# Nanobody substitutions against a PTS sugar transporter subunit IIB

The target is PTS sugar transporter subunit IIB, from Bacillota.

Target sequence: MKKIVLLCNQGLSTSVLVKNMREVVERNNLDYLVNAYSVDSAPTTAVDADVILLGPQIRYKQKEIQDLFPEKPVGIIDMAVYGMFDGKKVVIQARELMGV

Starting nanobody, numbered sequentially rather than by an antibody scheme: QVQLQESGGGLVQAGGSLRLSCAASGYDTSDFTVGWYRQAPGKEREFVAAIRSGKPPKYADSVKGRFTISRDNAKNTVYLQMNSLKPEDTAVYYCAAVDGRDYPNLYWGQGTQVTVSS

Modelled complex:
């Protein structure tokens, strides 16, 4: 089982995106867990992540998060993808970052 | 539902020590990641330390060498040993725990005040 962790500053928009990602995961029988957390909790919430995805509003945190987890893939969700709540594109991005 | 209760805060002189406890109830948290955070008045909440079984602890740079996080699974409790305390360590300290399971499992305690006098 692979853990996809989204980090953001806002809850409501990310909740919709996470719901859409979970539907993609379920529909395709992928063995993934998808969770989202506030970026300030990353040192606790992202410890077990296989891939970390940042919301576009916190792009400036990319180096900080990568430095906390040098061994983990870290990506930034495109603004248009995030704004459309495109769960499929984010799952694809997560897979590419994990090398699967 | 996990409930977290911090304790061990108080007033201490600079150079002193305190040990904070984060007791969990309602659930066995031995497989959780547990972190300590702090928030001083007028400042954003900042990371202090985190512990995950089977992994080295993580520390904020500002506390490395002075603070030690540890875990007692028999008591379902995480500790933060704070040595060589400085006035800038003054804050409300919170513990947070994530169960690593699917959706949504970040739990926070109510906080304990630490005040370091010069």
């Amino acid at each position: 089982m692979k853990k996809i962790v989204l980090l953001c500053n806002q809850g409501l928009s990310t909740s919709v995106l996470v719901k859409n990602m979970r539907e993609v995961v379920e529909r395709n029988n992928l063995d993934y867990l998808v969770n989202a957390y506030s970026v300030d909790s990353a040192p606790t919430t992202a410890v077990d992540a296989d891939v970390i995805l940042l919301g576009p509003q916190i792009r400036y945190k990319q180096k900080e998060i990568q430095d906390l987890f040098p061994e983990k893939p870290v990506g930034i969700i495109d603004m248009a993808v995030y704004g459309m709540f495109d769960g499929k594109k984010v799952v694809i991005q997560a897979r590419e970052l994990m090398g699967v | 539902q996990v409930q977290l209760q911090e304790s061990g805060g108080g007033l201490v002189q600079a150079g002193g020590s305190l040990r904070l406890s984060c007791a969990a109830s309602g659930y066995d948290t031995s497989d959780f990641t547990v972190g300590w955070y702090r928030q001083a008045p007028g400042k954003e909440r900042e990371f202090v330390a985190a512990i995950r079984s089977g992994k080295p602890p993580k520390y904020a740079d500002s506390v490395k060498g002075r603070f030690t996080i540890s875990r007692d699974n028999a008591k379902n409790t995480v500790y933060l040993q704070m040595n060589s305390l400085k006035p800038e360590d003054t804050a409300v300290y919170y513990c947070a725990a994530v169960d690593g399971r699917d959706y949504p499992n970040l739990y926070w305690g109510q906080g304990t005040q630490v005040t370091v006098s010069s």

All structures and binding effects here are computed predictions, not measurements.

## Design 1: T33->L

The binder's T33, in CDR1, rests against target T44 and V47. When T33->L is introduced, the complex is predicted to be far weaker.

The variant has no reliable binding pose. Leucine is longer than threonine and probably overfills this spot. The starting nanobody remains the incumbent, the best design so far.

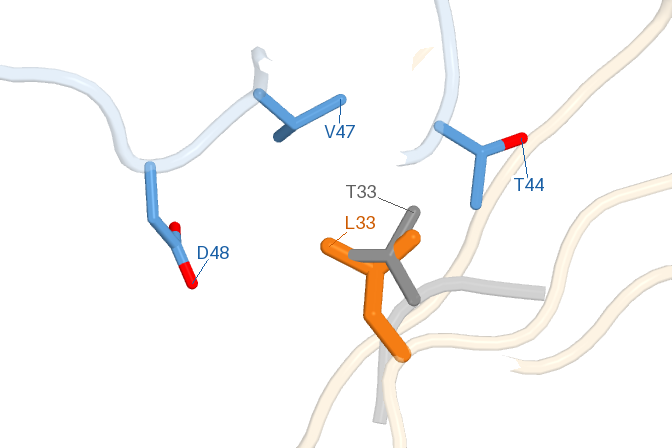
T33->L near target T44, V47 and D48, with the old side chain gray, the new one orange and target residues blue. Each close-up shows one of several predicted models, with close polar atoms joined by dashes; some don't hold up in repeat predictions, and the text doesn't count them.

## Design 2: R52->F/D102->N

In CDR2, R52 lies against target V47 and D48 and forms a salt bridge with the latter. In CDR3, D102 only grazes target L33 and N35. The predicted effect on affinity is strongly detrimental.

No convincing complex emerges, and both substitutions are dropped. Phenylalanine cannot pair with a carboxylate, which makes it the likelier culprit, though neither change is tested alone.

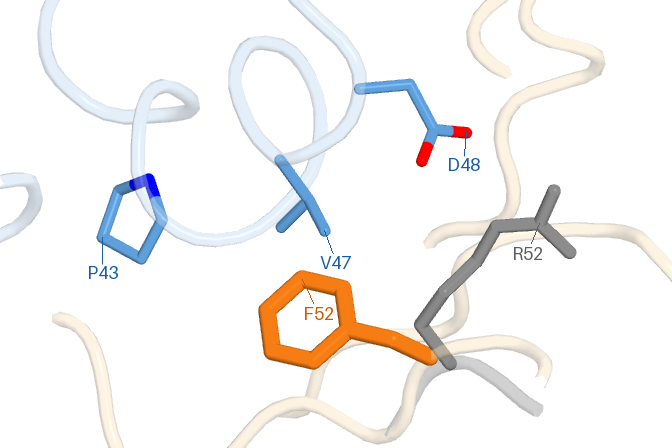
R52->F laid onto the earlier design's pose, near target P43, V47 and D48.

## Design 3: V98->L/P104->G

Both positions are in CDR3. V98 contacts target Y37, T44 and T45, while P104 has no lasting contact. Should these substitutions be made, recognition of the target is expected to improve.

L98 keeps Y37 and T45, and the G104 backbone hydrogen-bonds to target N35 and Y37. The binder's Y103 also gains contact with target K3 and V5 and a backbone hydrogen bond to target Y37. Replacing proline frees a backbone NH and loosens the loop, plausibly letting it settle along the target's strand, though leucine may contribute too. This becomes the incumbent.

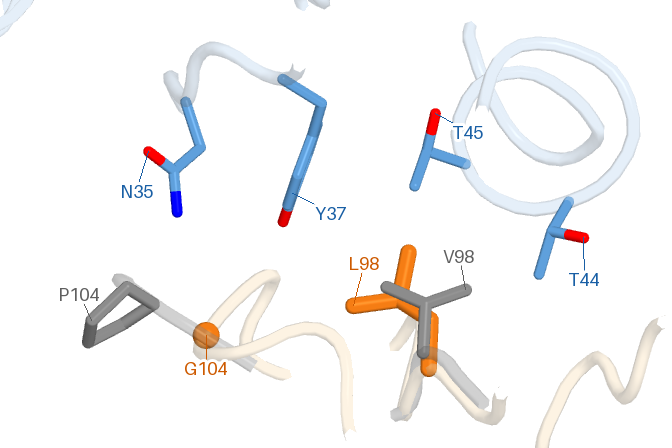
V98->L/P104->G with target N35, Y37, T44 and T45.

## Design 4: A50->T/R52->K/Y103->F/L106->V

In CDR2, A50 skims target P43 and R52 pairs with D48. In CDR3, L106 touches target T45, while Y103 lies across K3, V5, N35 and Y37 and hydrogen-bonds to the backbone of T45 and A49. If all four are introduced, the predicted verdict is impaired binding.

K52 preserves the salt bridge, T50 stays marginal and V106 shifts to target Y37. F103 keeps its backbone bonds to N35 and Y37 but, lacking a hydroxyl, loses those to T45 and A49. The cost cannot be assigned to one change, and the incumbent stands.

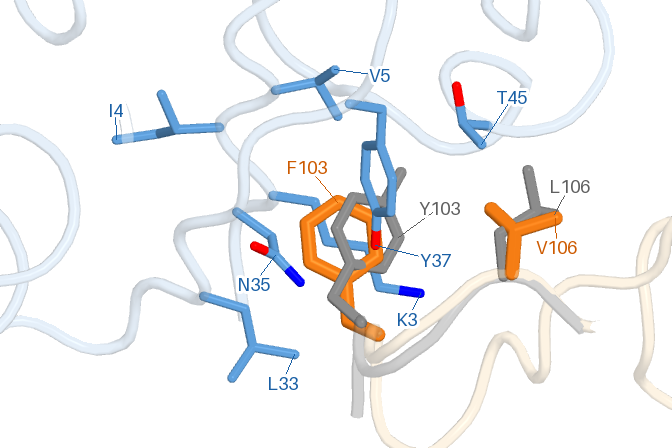
Y103->F/L106->V with target K3, V5, N35, Y37 and T45.

## Design 5: R52->Q

Here the arginine that meets target V47 and D48 changes alone. The predicted binding outlook is strongly negative.

Q52 still touches V47 and hydrogen-bonds to D48, but the salt bridge is gone. The binder's K55 also loses its packing against V47, and G104 its bond to N35. A neutral hydrogen bond seems a poor replacement for a charge pair, so R52 stays.

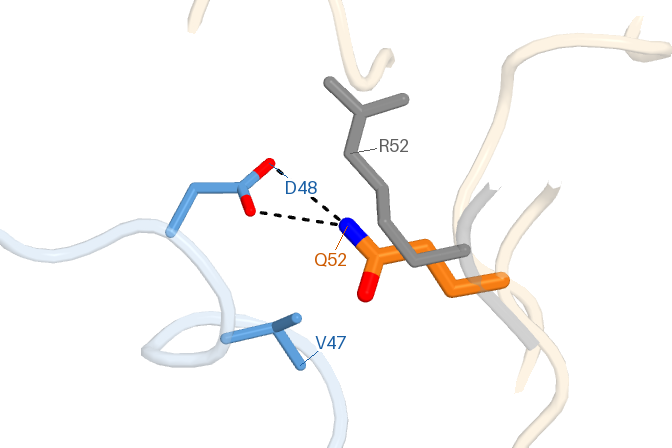
R52->Q beside target V47 and D48.

## Design 6: A50->T/K58->V

A50 sits at the fringe of target P43. K58, also in CDR2, hydrogen-bonds to the backbone of target L68 and leans on F69. In the prediction, this pair seems to diminish affinity.

T50 only brushes P43 and T44, and V58 makes no steady contact. The binder's T33, R52 and K55 also lose packing around target V47 and D48. Valine's short reach may matter, but so may threonine's added bulk, and neither is kept.

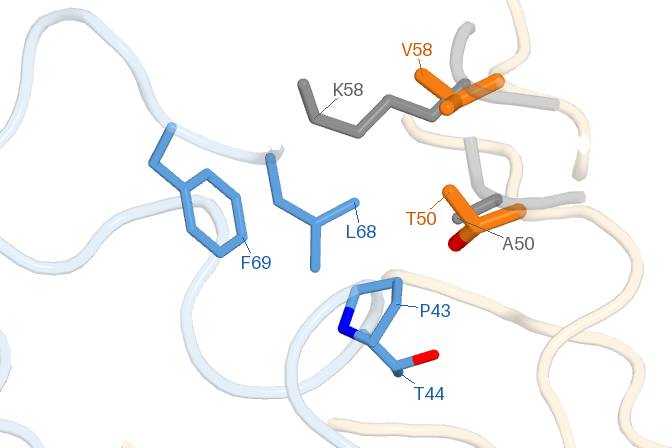
K58->V/A50->T with target P43, T44, L68 and F69.

## Design 7: G35->Y/G100->P

G35 in CDR1 makes only glancing contact with target T44, and the backbone of G100 in CDR3 hydrogen-bonds to target K3. When both are replaced, the modelled complex is much weaker.

The nanobody cannot be placed with confidence, and the incumbent holds. Tyrosine may crowd T44, while proline restricts a backbone that glycine leaves flexible. Either could be enough.

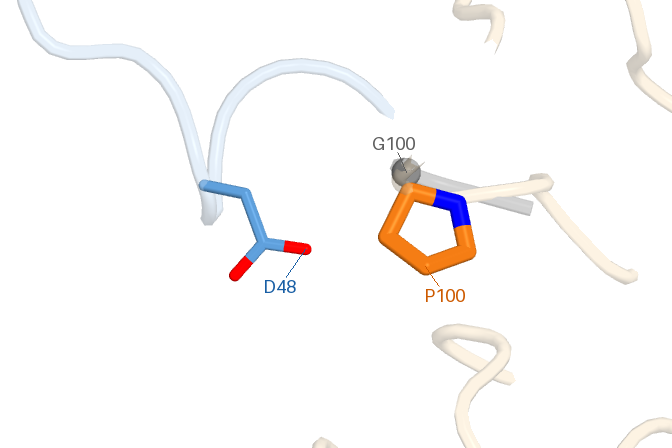
G100->P laid onto the earlier design's pose, near target D48.

## Design 8: G100->V/D102->F/Y103->F/L106->Q

All four lie in CDR3. G100 bonds to target K3, D102 grazes L33, Y103 spans the strand residues around N35, and L106 meets T45. The computed effect on affinity is severely detrimental.

With no dependable pose, contacts cannot explain the result. A branched valine in place of glycine might distort the loop, but it is only one suspect. All four are discarded.

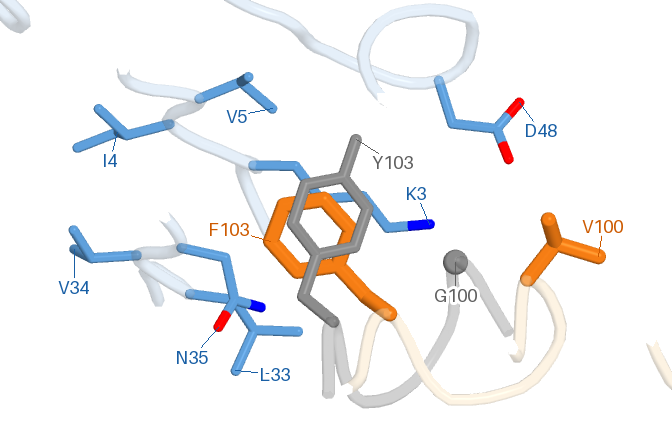
Y103->F/G100->V with target K3, V5, L33, N35 and D48.

## Design 9: L106->P

L106, late in CDR3, rests on target T45. Should it become proline, recognition is predicted to deteriorate sharply.

P106 itself touches target Y37 and T45. Nearby, however, the binder's Y103 loses its hydrogen bond to the T45 backbone and G104 loses its bond to N35. Proline's constrained backbone probably pulls the loop out of position, so a substitution can keep its own contacts and still disturb its neighbours. L106 stays.

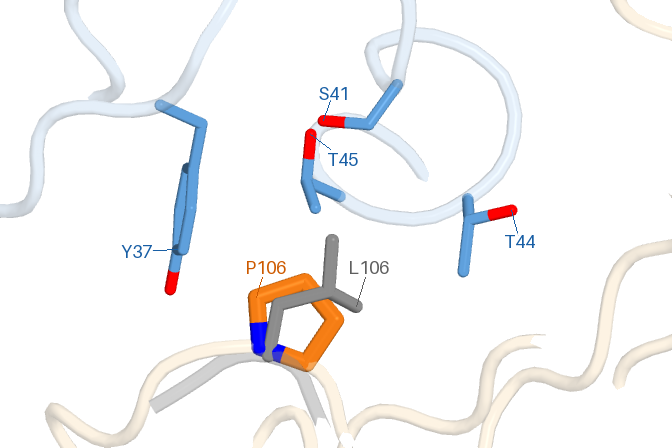
L106->P with target Y37, S41, T44 and T45.

## Design 10: A96->N

A96, at the base of CDR3, scarcely reaches target T44. If asparagine is introduced, the predicted verdict is improved binding.

N96 both contacts T44 and hydrogen-bonds to it, although the binder's framework Y37 gives up its packing there. A small amide appears to have the right length and polarity for this threonine. The gain belongs to a single substitution, which joins the incumbent.

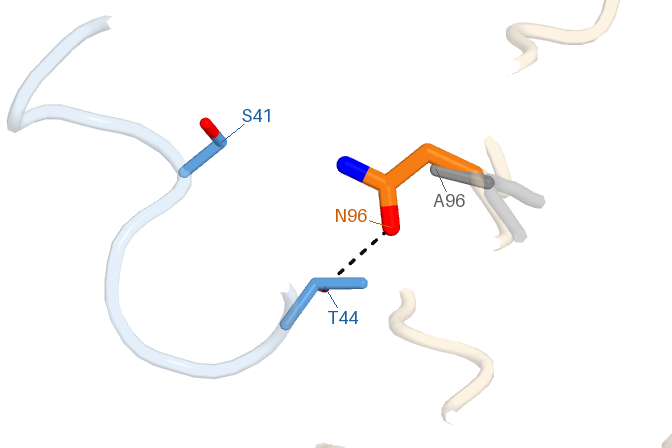
A96->N beside target S41 and T44.

## Design 11: R52->H/L98->S

R52 supplies a salt bridge to target D48, and L98 sits against target Y37 and T45. The modelled binding outlook is very unfavorable.

H52 retains only V47. S98 touches T44 and T45 but misses target Y37, and the binder's Y103 loses its contacts with K3 and V5 and its backbone bond to N35. Giving up both a charge pair and hydrophobic bulk could account for the drop. Neither change carries forward.

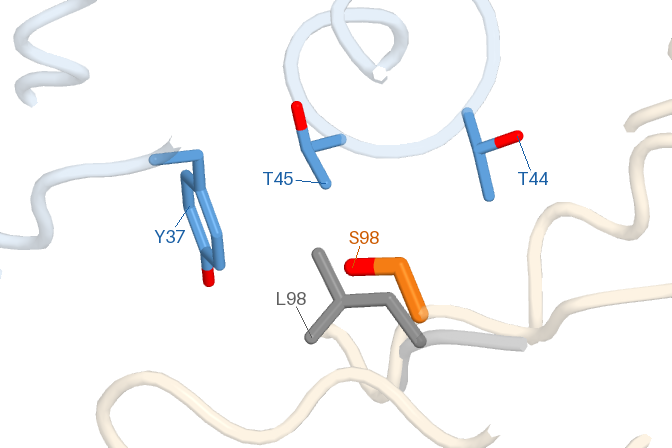
L98->S with target Y37, T44 and T45.

## Design 12: A50->Q/K55->H/L98->G/R101->V

A50 and R101 are peripheral, near target P43 and K3/L33 respectively. K55 touches target V47 and bonds to its backbone, but sits close to the like-charged K72. L98 covers target Y37 and T45. Together, these substitutions seem to cut predicted affinity drastically.

No trustworthy pose remains. Removing the leucine side chain could leave a cavity, though the other changes may share the blame. The incumbent is unchanged.

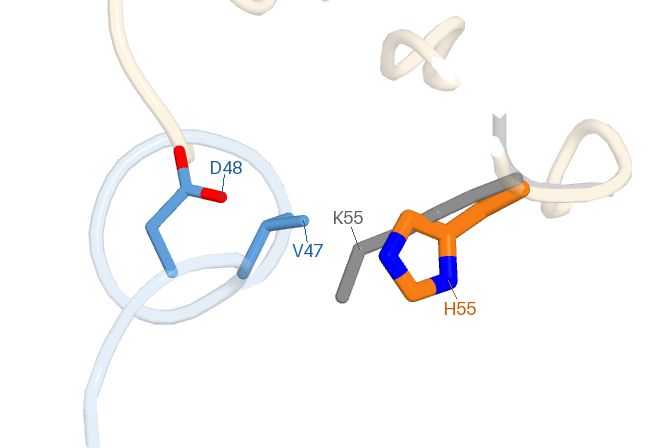
K55->H laid onto the earlier design's pose, near target V47 and D48.

## Design 13: L98->P/R101->Q/D102->I/G104->T

Within CDR3, L98 contacts target Y37 and T45, R101 and D102 hover near L33, and the G104 backbone bonds to N35 and Y37. When this set is introduced, the complex is expected to be far weaker.

The binding geometry is uncertain, and the set is rejected. Proline and branched threonine both narrow the shapes a backbone can take, possibly excluding the one that fits the target's strand.

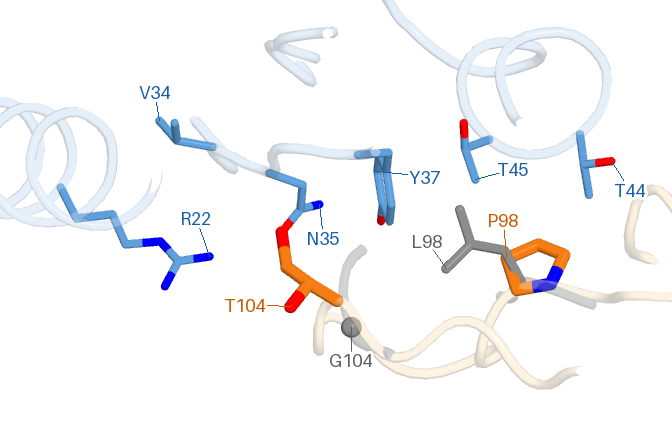
G104->T/L98->P with target N35, Y37, T44 and T45.

## Design 14: L98->W/G100->N

The binder's L98 lies against target Y37 and T45, and G100 makes its backbone bond to K3. The predicted effect on affinity is heavily detrimental.

Again the complex has no credible arrangement. Tryptophan may be too large for the space leucine fills, although asparagine's share is unknown. The incumbent keeps both residues.

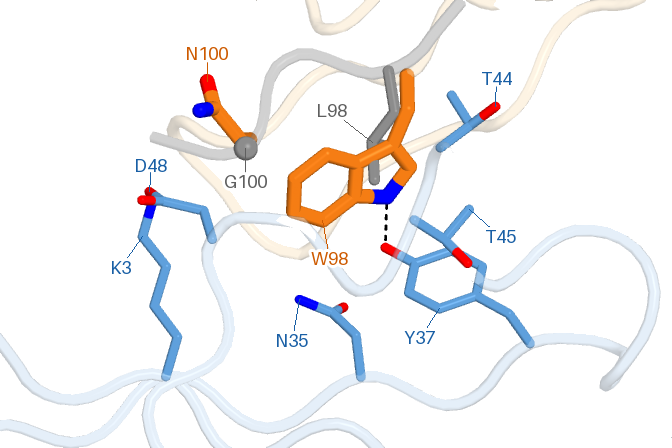
L98->W/G100->N with target K3, Y37, T44, T45 and D48.

## Design 15: K58->I/N96->P

K58 reaches target L68 and F69, and N96 hydrogen-bonds to T44. Should both be replaced, recognition is predicted to deteriorate greatly.

The variant finds no settled pose and is set aside. Neither new side chain can hydrogen-bond, and proline may also disrupt the nanobody strand leading into CDR3.

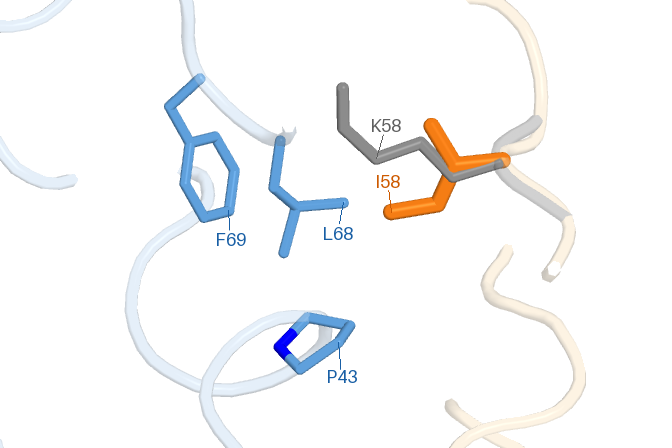
K58->I laid onto the earlier design's pose, near target P43, L68 and F69.

## Design 16: T33->V/R101->K/D102->R/Y103->N

T33 touches target T44 and V47, while R101 and D102 have only faint contacts around K3 and L33. Y103 reaches widely, to target K3, V5, N35, Y37, T45, D48 and A49. If these substitutions are introduced, the computed verdict is improved binding.

V33, similar in shape to threonine, keeps T44 and V47. K101 and R102 stay peripheral, and N103 retains just a backbone bond to N35. Elsewhere, framework R45 gains a salt bridge to target D40, the binder's Y37 regains packing against T44, and R52 bonds to the V47 backbone. K55 loses its packing against V47 but escapes target K72, and K58 loses its bond to L68.

A modest resettling of the nanobody may outweigh the lost tyrosine contacts, but no single substitution can take the credit. All four enter the incumbent.

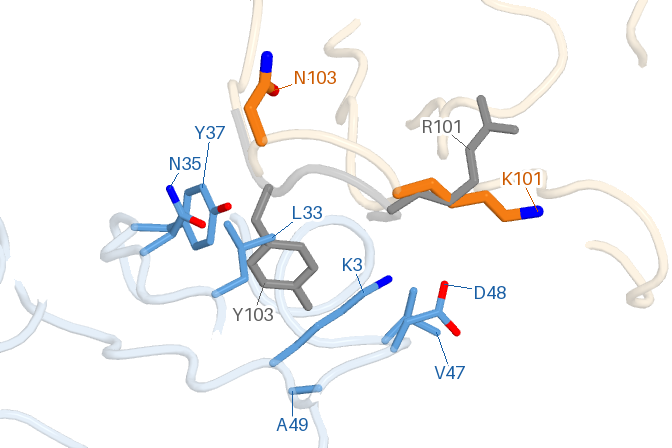
Y103->N/R101->K with target K3, L33, N35, Y37 and D48.

## Design 17: N96->Q/L98->F/G100->N/R102->Y

N96 bonds to target T44, L98 now contacts target Y37, T44 and T45, G100 bonds to K3, and R102 grazes L33. The predicted binding outlook is negative.

Locally, things look good: Q96 bonds to S41 and T44, F98 keeps leucine's partners, and N100 adds bonds to K3 and D48, while Y102 stays marginal. However, the binder's V33 loses V47, and its Y37 and R52 lose their bonds to the backbone of T44 and V47 respectively. The larger side chains may nudge the nanobody off its seat. The incumbent stands.

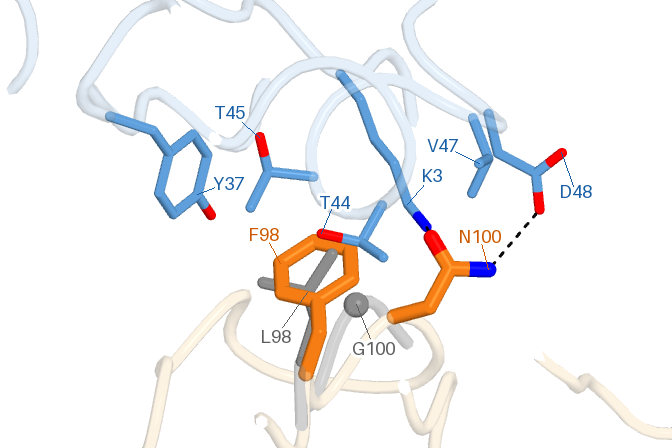
L98->F/G100->N with target K3, Y37, T44, T45 and D48.

## Design 18: R102->P

The binder's R102 makes only slight contact with target L33. In the prediction, proline here seems to diminish affinity.

P102 sits against L33 and gains a backbone bond to N35, while R52 and K55 make added contacts around V47 and D48. In exchange, the binder loses R45's salt bridge to D40, Y37's packing against T44 and R52's bond to the V47 backbone. A stiffer loop may shift the pose at a net cost, so R102 stays.

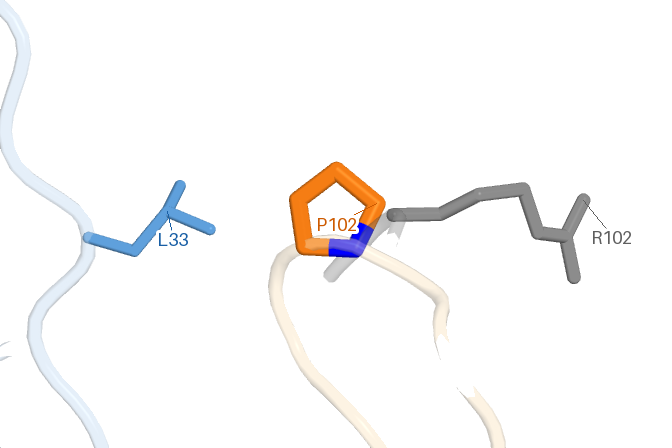
R102->P beside target L33.

## The final design and what the target wants

The best overall is design 16, predicted to bind far better than the start, with a confidently modelled interface. It carries T33->V/A96->N/V98->L/R101->K/D102->R/Y103->N/P104->G.

Final sequence: QVQLQESGGGLVQAGGSLRLSCAASGYDTSDFVVGWYRQAPGKEREFVAAIRSGKPPKYADSVKGRFTISRDNAKNTVYLQMNSLKPEDTAVYYCNALDGKRNGNLYWGQGTQVTVSS

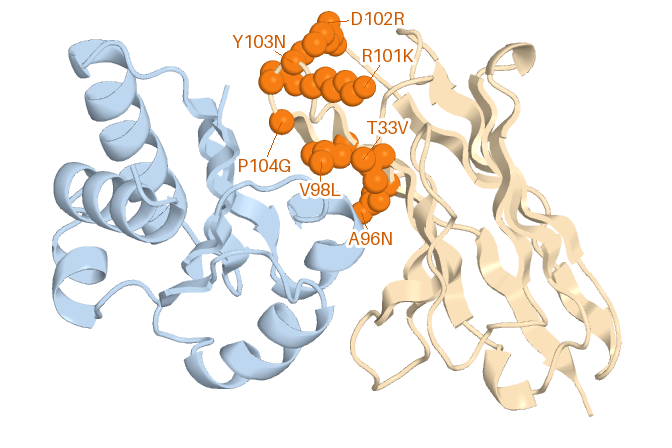
The final complex, with the target pale blue, the binder pale orange and side chains that differ from the start as orange spheres.

The predictions favor a close fit around the target helix spanning D40 to T45. On the binder, framework Y37 hydrogen-bonds to S41 and T44, F47 covers P43, and R45 pairs with D40. Position 96 suits a small amide that can bond to T44. Compact valine at 33 meets T44 and V47, and leucines at 98 and 106 cover target Y37 and T45.

Beside that helix, target D48 favors a positive partner, with arginine at binder position 52 the best supported. Target K3, N35 and Y37 are engaged through the CDR3 backbone, with glycine at 100 and 104 and no need for an aromatic ring at 103.

The predictions argue against leucine at 33, a neutral residue at 52, and proline at 102 or 106. Very small or aromatic residues at 98, and replacements for G100, also fare poorly, though only in combinations. Extra local contacts appear worthwhile only when the rest of the interface stays seated.